# Redesigning a minibinder against a DUF1566 domain, swap by swap

The target is a DUF1566 domain-containing protein from a Deltaproteobacteria bacterium.

Target sequence: MTCWDSGGSVVMCEGTDHDGDIQAGATLSYVDNGDGTITDLNTGLMWEKKSDDGTIHDQDADYTWDNTFTVHVATLNSSTFAGHTDWRVPNRKELESILDLETFNPSVDPVFNTGCEPACTVTTCSCTLPSLVYWSSTSFASVPSIAWTVGFINGSVAGNSKSGNGFVRAVRGGL

The starting binder is a 73-residue minibinder.

Starting design: MEKMYRVHKFPNGNPEYTFTYEPMTEEEVIEFLKSEGVENPELEEDDDGEPDYEVSFDGDLFEVVELLNWRKR

Predicted starting complex, target first:
């Protein structure tokens, strides 16, 4: 059994003797829509693709938690990205849903990380830079200055101060 | 399809440091929590992004979160 801490390190699992590869649940099924978005056919969610071209979609554009809403999502909606105005920051459970725990660095399906070369755009590549955590919209209820994040080196989850910096991948839809 | 979950352990209740276990079935989660000393764990469905189960035990916080998107080997 593999366990990891929020720093991305593989650590010993306490309290369980739990081994092996685990693949359960629905078959992963994504469609790259060709317009800078990816649809997850299992959840009905539509995800923003990331690029390396210095646009709003740039994989290394980082934000405080508040700025994920007031800058990133606001820009996507005001520009009607991919024809939509209902972009939002994913909640914790939605963000965890795009993890591919059979891969690492980044722990995503290739649809989220293919052909990521300098200057590529959301219609020519798909990027997931794992060097910072990715923000969710979910606050830690006990300490509201902290929000939940996902690390895509290996799929770790941690609460981080909202004043810190992280990446964001917007989402919309869902059934 | 059988639902899968991740268990996250926050030592001393500190949200900034997490141990995350490999995905488990509901039955495996229940057995894991019982082995930690938790009595009568019961997972709940939650659509708003909150954990499906949460408990503080012996100073640590445990959270159980359904993986909305997972494939069976």
């Amino acid at each position: 059994m593999t366990c990891w801490d929020s720093g991305g390190s593989v650590v010993m699992c306490e309290g369980t003797d739990h081994d092996g590869d685990i693949q359960a649940g629905a078959t992963l099924s994504y469609v790259d829509n060709g317009d800078g978005t990816i649809t997850d056919l299992n959840t009905g969610l539509m995800w923003e693709k990331k690029s390396d071209d210095g646009t709003i979609h740039d994989q290394d554009a980082d934000y405080t938690w508040d700025n994920t809403f007031t800058v990133h999502v606001a820009t996507l909606n005001s520009s009607t990205f991919a024809g939509h105005t209902d972009w939002r920051v994913p909640n914790r459970k939605e963000l965890e849903s795009i993890l591919d725990l059979e891969t690492f660095n980044p722990s995503v399906d290739p649809v989220f990380n293919t052909g990521c070369e300098p200057a590529c755009t959301v219609t020519t590549c798909s990027c997931t830079l794992p060097s910072l955590v990715y923000w969710s919209s979910t606050s830690f209820a006990s300490v509201p200055s902290i929000a939940w994040t996902v690390g895509f080196i290996n799929g770790s989850v941690a609460g981080n101060s909202k004043s810190g910096n992280g990446f964001v991948r917007a989402v919309r839809g869902g059934l | 399809m059988e639902k899968m979950y991740r268990v996250h352990k926050f030592p001393n209740g500190n949200p900034e440091y997490t141990f995350t276990y490999e995905p488990m079935t509901e039955e495996e989660v229940i057995e894991f929590l019982k082995s930690e000393g938790v009595e009568n764990p019961e997972l709940e469905e939650d659509d708003d992004g909150e954990p499906d189960y949460e408990v503080s035990f012996d100073g640590d916080l445990f959270e159980v979160v359904e993986l909305l998107n997972w494939r069976k080997r």

The target's site mixes several surfaces. W148 and F140 offer aromatic faces, and C3, V11 and C13 form a small greasy patch. R92 and K93 bring positive charge, while D5, E14 and E96 bring negative charge. Exposed backbone at S6, G155, V157 and G159 offers hydrogen bonds. In the starting design, the binder's first two strands and the loop between them cover much of this, and its fourth strand lies against R92, K93 and F140.

Every structure and every verdict on binding below comes from computation; nothing was tested at the bench.

## Trial 1: K9R, D46E and D48E

K9, on the binder's first strand, formed a salt bridge with target E14. In a loop, D46 gave a backbone hydrogen bond to target K93, and D48 lightly touched target N91. All three swaps preserve charge.

The binder was altered by K9R, D46E and D48E, and its predicted grip on the target was tightened. The three swaps were carried forward. The contacts don't explain the gain: R9 lost the salt bridge, E46 kept its backbone bond, and E48 made only light contact with target N91 and T138.

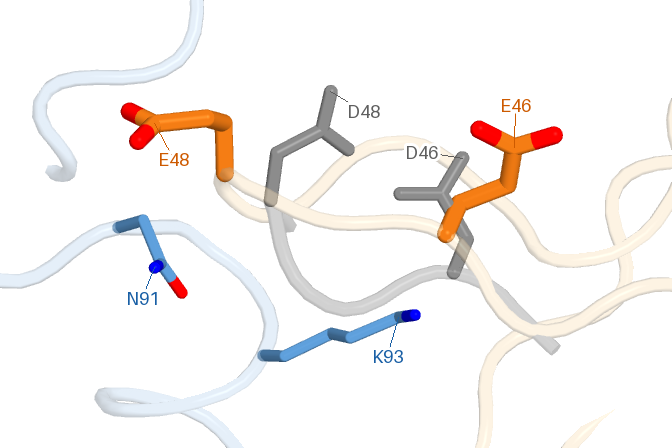
Close-up of D46E and D48E near target N91 and K93, with the old side chains gray, the new ones orange and the target's residues blue. Only one of the repeated predictions is pictured each time, with dashes for its possible hydrogen bonds; only those that persist from model to model count as bonds in the text.

## Trial 2: T20S and E63Q

T20, on the second strand, paired backbone to backbone with target W4. E63, on the fourth, held target R92 through a salt bridge.

With T20S and E63Q, the modelled association with the target seemed to improve, and both entered the working design. Q63 still hydrogen-bonded to target R92 and now also packed on target W148. An uncharged amide may suit a spot shared by a cation and an aromatic ring. S20 lost the pairing with W4 in this model, so its share in the gain is unclear.

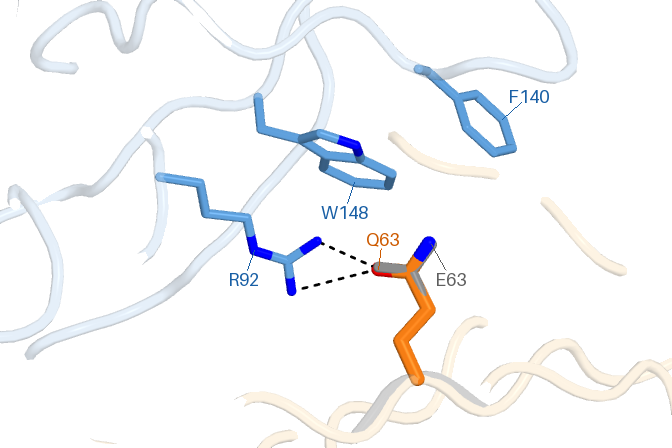
Close-up of E63Q near target R92, F140 and W148, with the old binder laid onto the new pose.

## Trial 3: T18S and V65L

T18, in the loop before the second strand, used its side chain to hydrogen-bond to the backbone of target V157. V65, on the fourth strand, packed on target K93.

The call for T18S with V65L was better, again as a prediction, and the working design took on both. S18 kept the bond to V157 and showed backbone bonding with target S6. L65 reached target R92 as well as K93, plausibly because leucine is larger than valine. The trial doesn't separate the two effects.

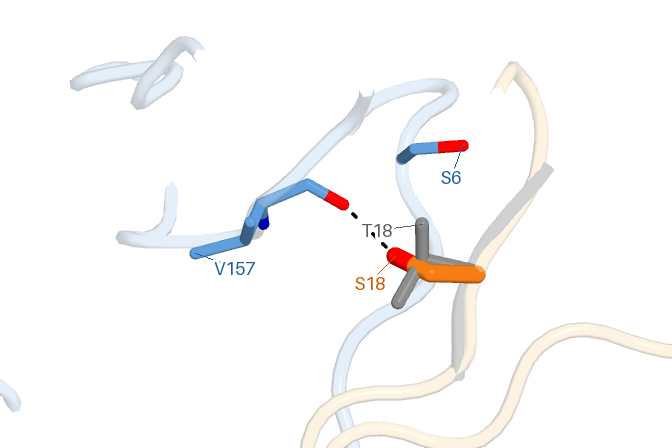
Close-up of T18S near target S6 and V157, with the old binder laid onto the new pose.

## Trial 4: R9A and F10D

These neighbors sit on the first strand. R9 had no steady contact with the target by now, while F10 packed on target W148.

Following R9A and F10D, predicted binding was greatly reduced, and the working design stayed as it was. The pose shifted, D10 only grazed target F140 and W148, and the binder's Y17 lost target D5. A charged aspartate is probably a poor partner for an aromatic surface. R9 had little to lose, which points toward F10D without proving it.

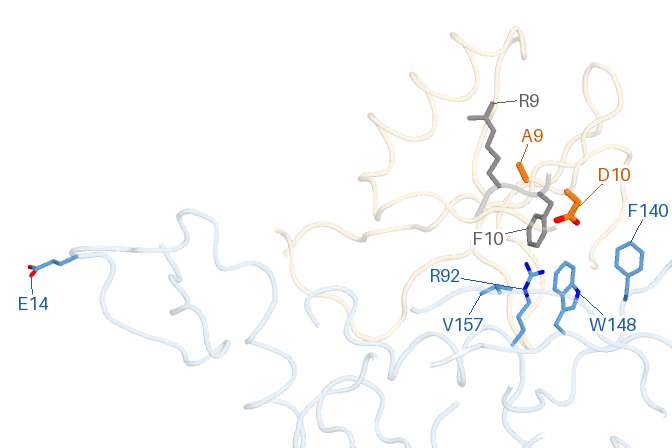
Close-up of F10D and R9A near target E14, R92, F140, W148 and V157.

## Trial 5: E66R and R73Q

E66, at the end of the fourth strand, lightly touched target K93. R73, the last residue, packed on target E102 and gave it a backbone hydrogen bond.

E66R with R73Q was annotated as affinity-neutral by prediction, and neither swap was kept. R66 still brushed K93, and Q73 moved to light contact with target G25 and A26. The E102 contacts therefore seem dispensable, perhaps because they sit at the chain's flexible end.

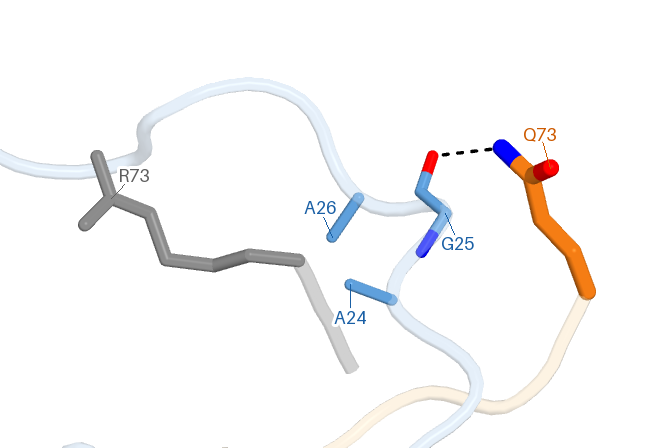
Close-up of R73Q near target A24, G25 and A26, with the old binder laid onto the new pose.

## Trial 6: E22A and E66P

E22, in the loop after the second strand, hydrogen-bonded to target T2 and packed on target T2 and W4. E66 was as before.

The binder was altered by E22A and E66P, and its predicted grip was loosened, so the working design was retained. A22 kept only W4; alanine's side chain is short and cannot hydrogen-bond, which may have contributed. P66 packed on target K93, but L65 lost that same residue, and the fault can't be assigned to either swap.

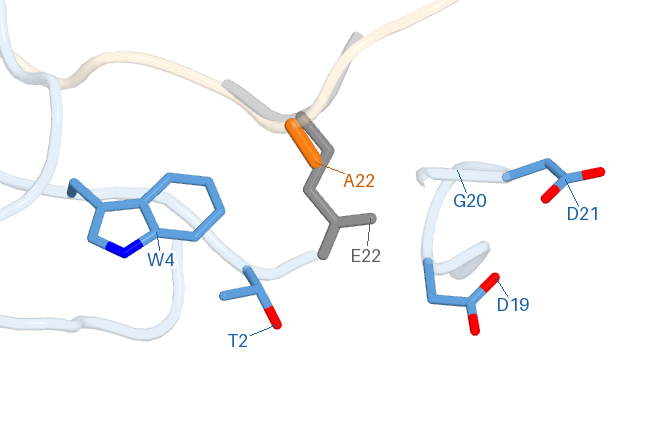
Close-up of E22A near target T2, W4, D19, G20 and D21.

## Trial 7: R6M and F10M

R6, on the first strand, packed on target L101 and hydrogen-bonded through its side chain to the backbone of target G155. F10 lay on target W148.

With R6M and F10M, the modelled association seemed to deteriorate, and both swaps were dropped. M6 packed on target W4 and L101, and M10 still packed on W148. Methionine's side chain could not replace the bond to G155, a likely part of the cost, though the loss of F10's aromatic ring may also matter.

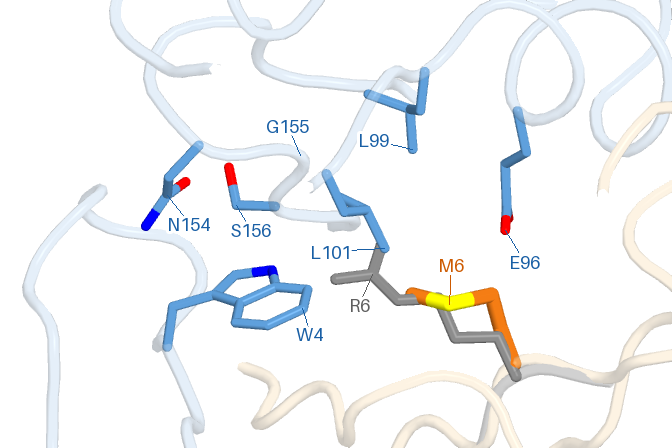
Close-up of R6M near target W4, E96, L99, L101, N154, G155 and S156.

## Trial 8: H8K, F19H and E46K

H8, on the first strand, hydrogen-bonded to target E96 and packed on target V157. F19, on the second, filled the patch formed by target C3, D5, V11 and C13. E46 gave its backbone bond to target K93.

The prediction for H8K, F19H and E46K was much worse, and the working design was unchanged. The pose shifted. K8 packed on target W148, K46 kept its backbone bond, and H19 had no steady contact. Histidine is more polar than phenylalanine and probably suits that greasy patch less well, but three swaps came together.

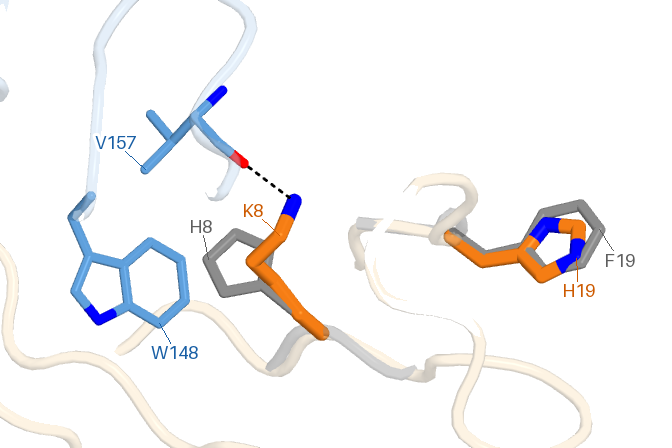
Close-up of H8K and F19H near target W148 and V157, with the old binder laid onto the new pose.

## Trial 9: P15Q and F19A

P15, in the loop between the first two strands, packed on target F140 and W148 and paired its backbone with target G159. F19 sat in its patch as before.

Following P15Q and F19A, predicted binding was severely reduced, and neither swap was adopted. The pose shifted again. Q15 only grazed target A158, and A19 had no steady contact. Alanine is probably too small to fill the space of a phenylalanine, though P15Q could be equally to blame.

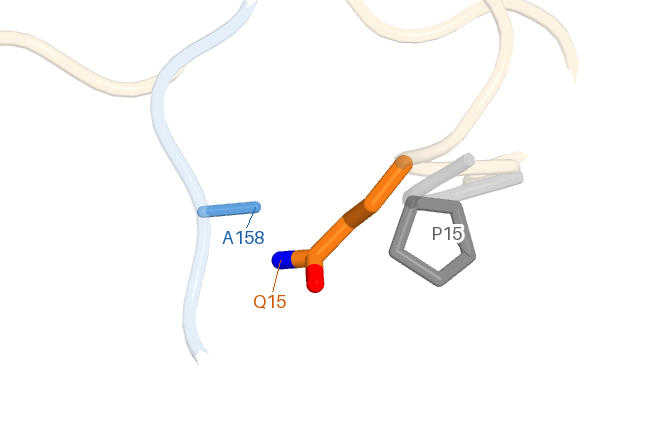
Close-up of P15Q near target A158, with the old binder laid onto the new pose.

## Trial 10: E50K and L65F

E50, in the loop before the third strand, gave a backbone hydrogen bond to target K93. L65 packed on target R92 and K93.

E50K with L65F was annotated as strongly affinity-reducing by prediction, and the working design stood. F65 held both of L65's partners, while K50 kept only a light touch on K93. Putting one lysine beside another invites charge repulsion, a reasonable suspicion, but L65F is not cleared.

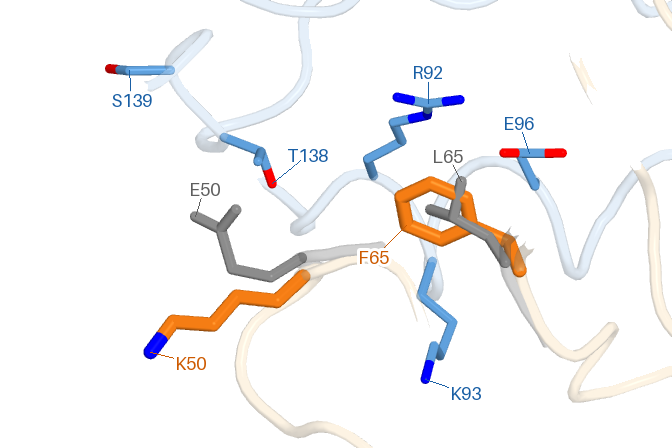
Close-up of L65F and E50K near target R92, K93, E96, T138 and S139.

## Trial 11: E36D, E46D and L68F

E36, on the helix, had no steady contact with the target. E46 gave its backbone bond to target K93, and L68, in the C-terminal loop, packed on target K93 and E94.

The binder was altered by E36D, E46D and L68F, and its predicted grip was loosened, so none was kept. D46 held its bond, F68 kept K93 but lost E94, and Y17 lost target D5. The contacts don't single out a cause.

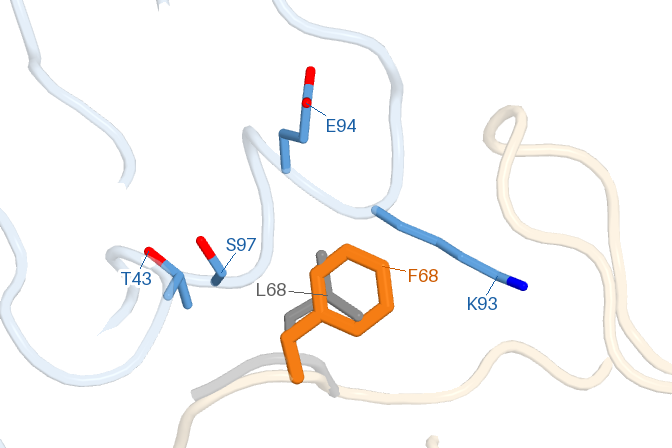
Close-up of L68F near target T43, K93, E94 and S97.

## Trial 12: E36Q and E66L

E36 still had no steady contact, and E66 only brushed target K93.

With E36Q and E66L, the modelled association seemed to hold, and the working design was left alone. Q36 lightly touched target E14, and L66 stayed near K93. Both positions had little contact to lose, which probably explains the tolerance.

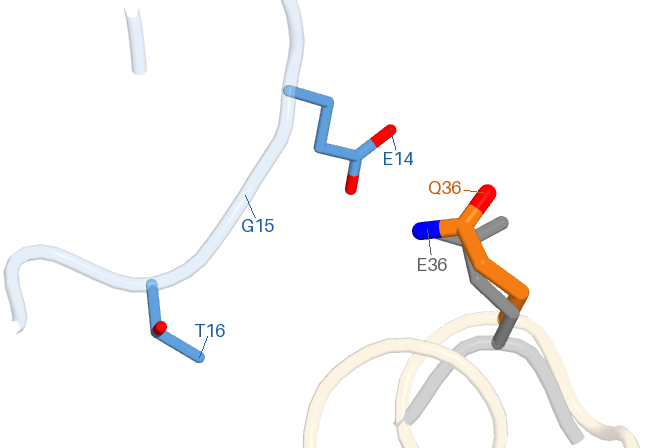
Close-up of E36Q near target E14, G15 and T16.

## Trial 13: E16F and Q63H

E16, next to P15, lightly touched target S6, I146, A158 and G159. Q63 hydrogen-bonded to target R92 and packed on target W148.

For E16F with Q63H, the prediction was no difference, and neither was carried forward. F16 packed on target I146, G159 and N160, while H63 kept both of Q63's partners. Histidine is also polar and can stack, so it may stand in for glutamine here. E50 lost its backbone bond to target K93 without a visible penalty.

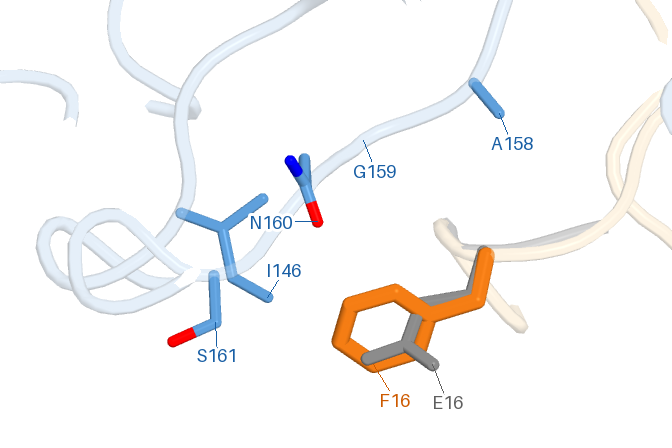
Close-up of E16F near target I146, A158, G159, N160 and S161.

## Trial 14: S35R and K72Q

S35, on the helix, had no steady contact. K72, near the C-terminus, formed a salt bridge with target D21.

Following S35R and K72Q, predicted binding was essentially unaltered, and the working design remained. R35 lightly touched target G15 and T16. Q72 gave up the salt bridge and only grazed target N42, so that bridge seems to add little, perhaps because it is exposed.

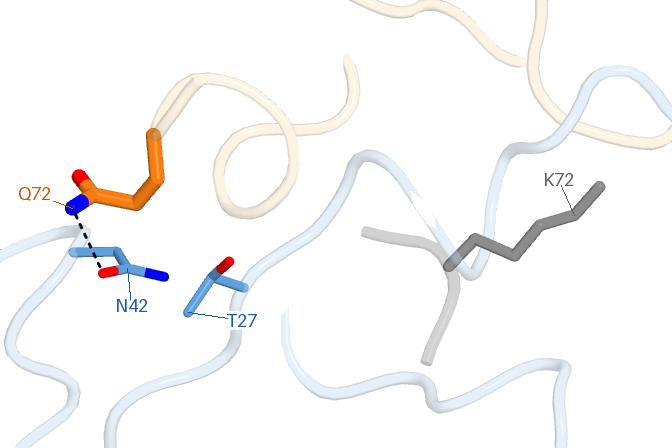
Close-up of K72Q near target T27 and N42, with the old binder laid onto the new pose.

## Trial 15: D52G, L61I and R73A

D52, on the third strand, formed a salt bridge with target K93. L61, on the fourth, packed on target F140, and R73 touched target E102.

D52G, L61I and R73A were together annotated as affinity-reducing by prediction, and all were set aside. G52 and I61 had no steady contact, and A73 only grazed target A24 and G25. Glycine has no charge to offer K93, a likely part of the loss, but L61I may share it.

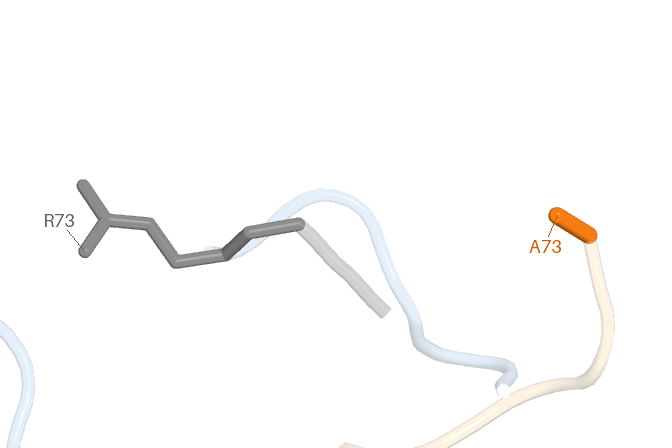
Close-up of R73A, with the old binder laid onto the new pose and no target residue close enough to be drawn.

## Trial 16: E66Q and R73H

E66 brushed target K93, and R73 held target E102 as before.

The binder was altered by E66Q and R73H, and its predicted grip was kept about as it was; the working design did not change. Q66 still brushed K93, and H73 lightly touched target Q23 and G25. Weak contacts at both positions probably left little at stake.

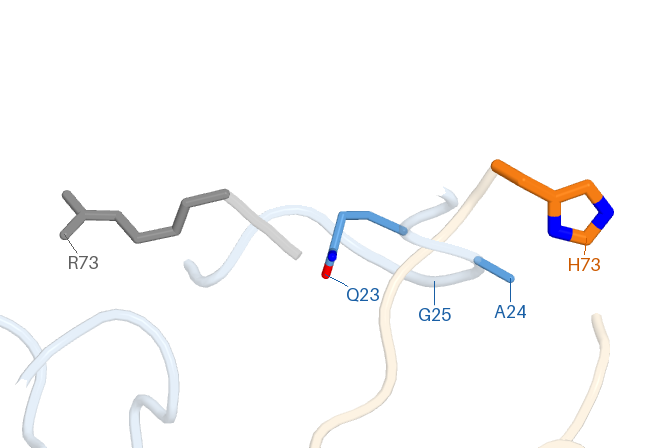
Close-up of R73H near target Q23, A24 and G25, with the old binder laid onto the new pose.

## Trial 17: E2W and E28D

E2, near the N-terminus, had no steady contact. E28, on the helix, packed on target H18.

With E2W and E28D, the modelled association seemed to deteriorate badly, and the working design was kept. The model gave no reliable placement of the binder, so there are no new contacts to interpret and no sound basis for blaming either swap.

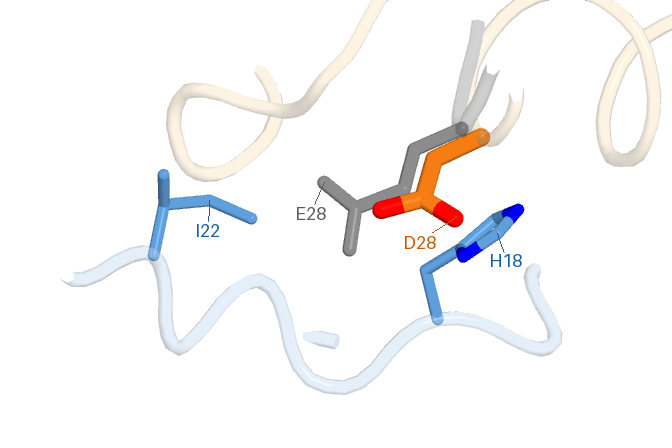
Close-up of E28D near target H18 and I22, with the variant laid onto the earlier design's pose.

## The best design

The best design is the one that stood after trial 3, carrying K9R, T18S, T20S, D46E, D48E, E63Q and V65L. It is predicted to bind far better than the start, with a confidently modelled interface.

Final design: MEKMYRVHRFPNGNPEYSFSYEPMTEEEVIEFLKSEGVENPELEEEDEGEPDYEVSFDGDLFQVLELLNWRKR

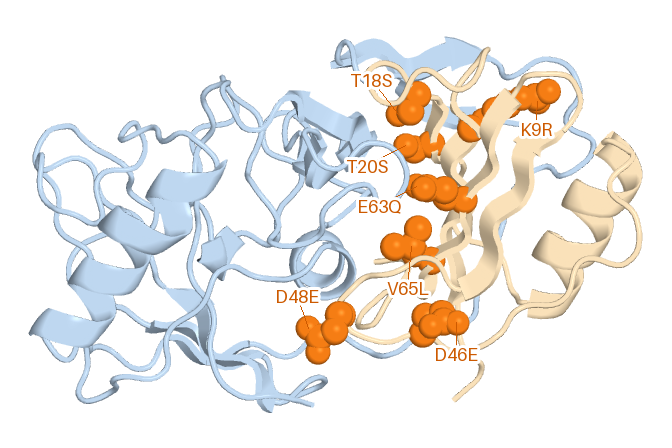
The whole final complex, with the target pale blue, the binder pale orange and the side chains that differ from the start shown as orange spheres.

## What this target wants from a binder

The predictions favor large, greasy side chains at two positions. F10 lies on target W148, and both aspartate and methionine there came with losses. F19 fills the patch around target C3, V11 and C13, and both histidine and alanine came with large ones. Each of those swaps had company, but the pattern is consistent. P15, against target F140 and W148, is also best left alone, though it was tested only alongside F19A.

Around target R92 and K93, the predictions favor polar or acidic groups combined with greasy cover. Glutamine at 63 came with a gain and histidine was tolerated, while leucine at 65 came with a gain. Keeping D52 and L61 looks prudent, as does avoiding lysine at 50. On the first strand, R6 and H8 offer polar contacts worth preserving, and serine at 18 keeps the bond to the backbone of V157.

The edges are more forgiving. Positions 36, 66, 72 and 73 accepted some changes without a predicted cost, although E66P and R73A appeared in weaker combinations. What to avoid, then, is charge against the aromatic surface, small or polar replacements in the greasy patch, and added positive charge beside K93.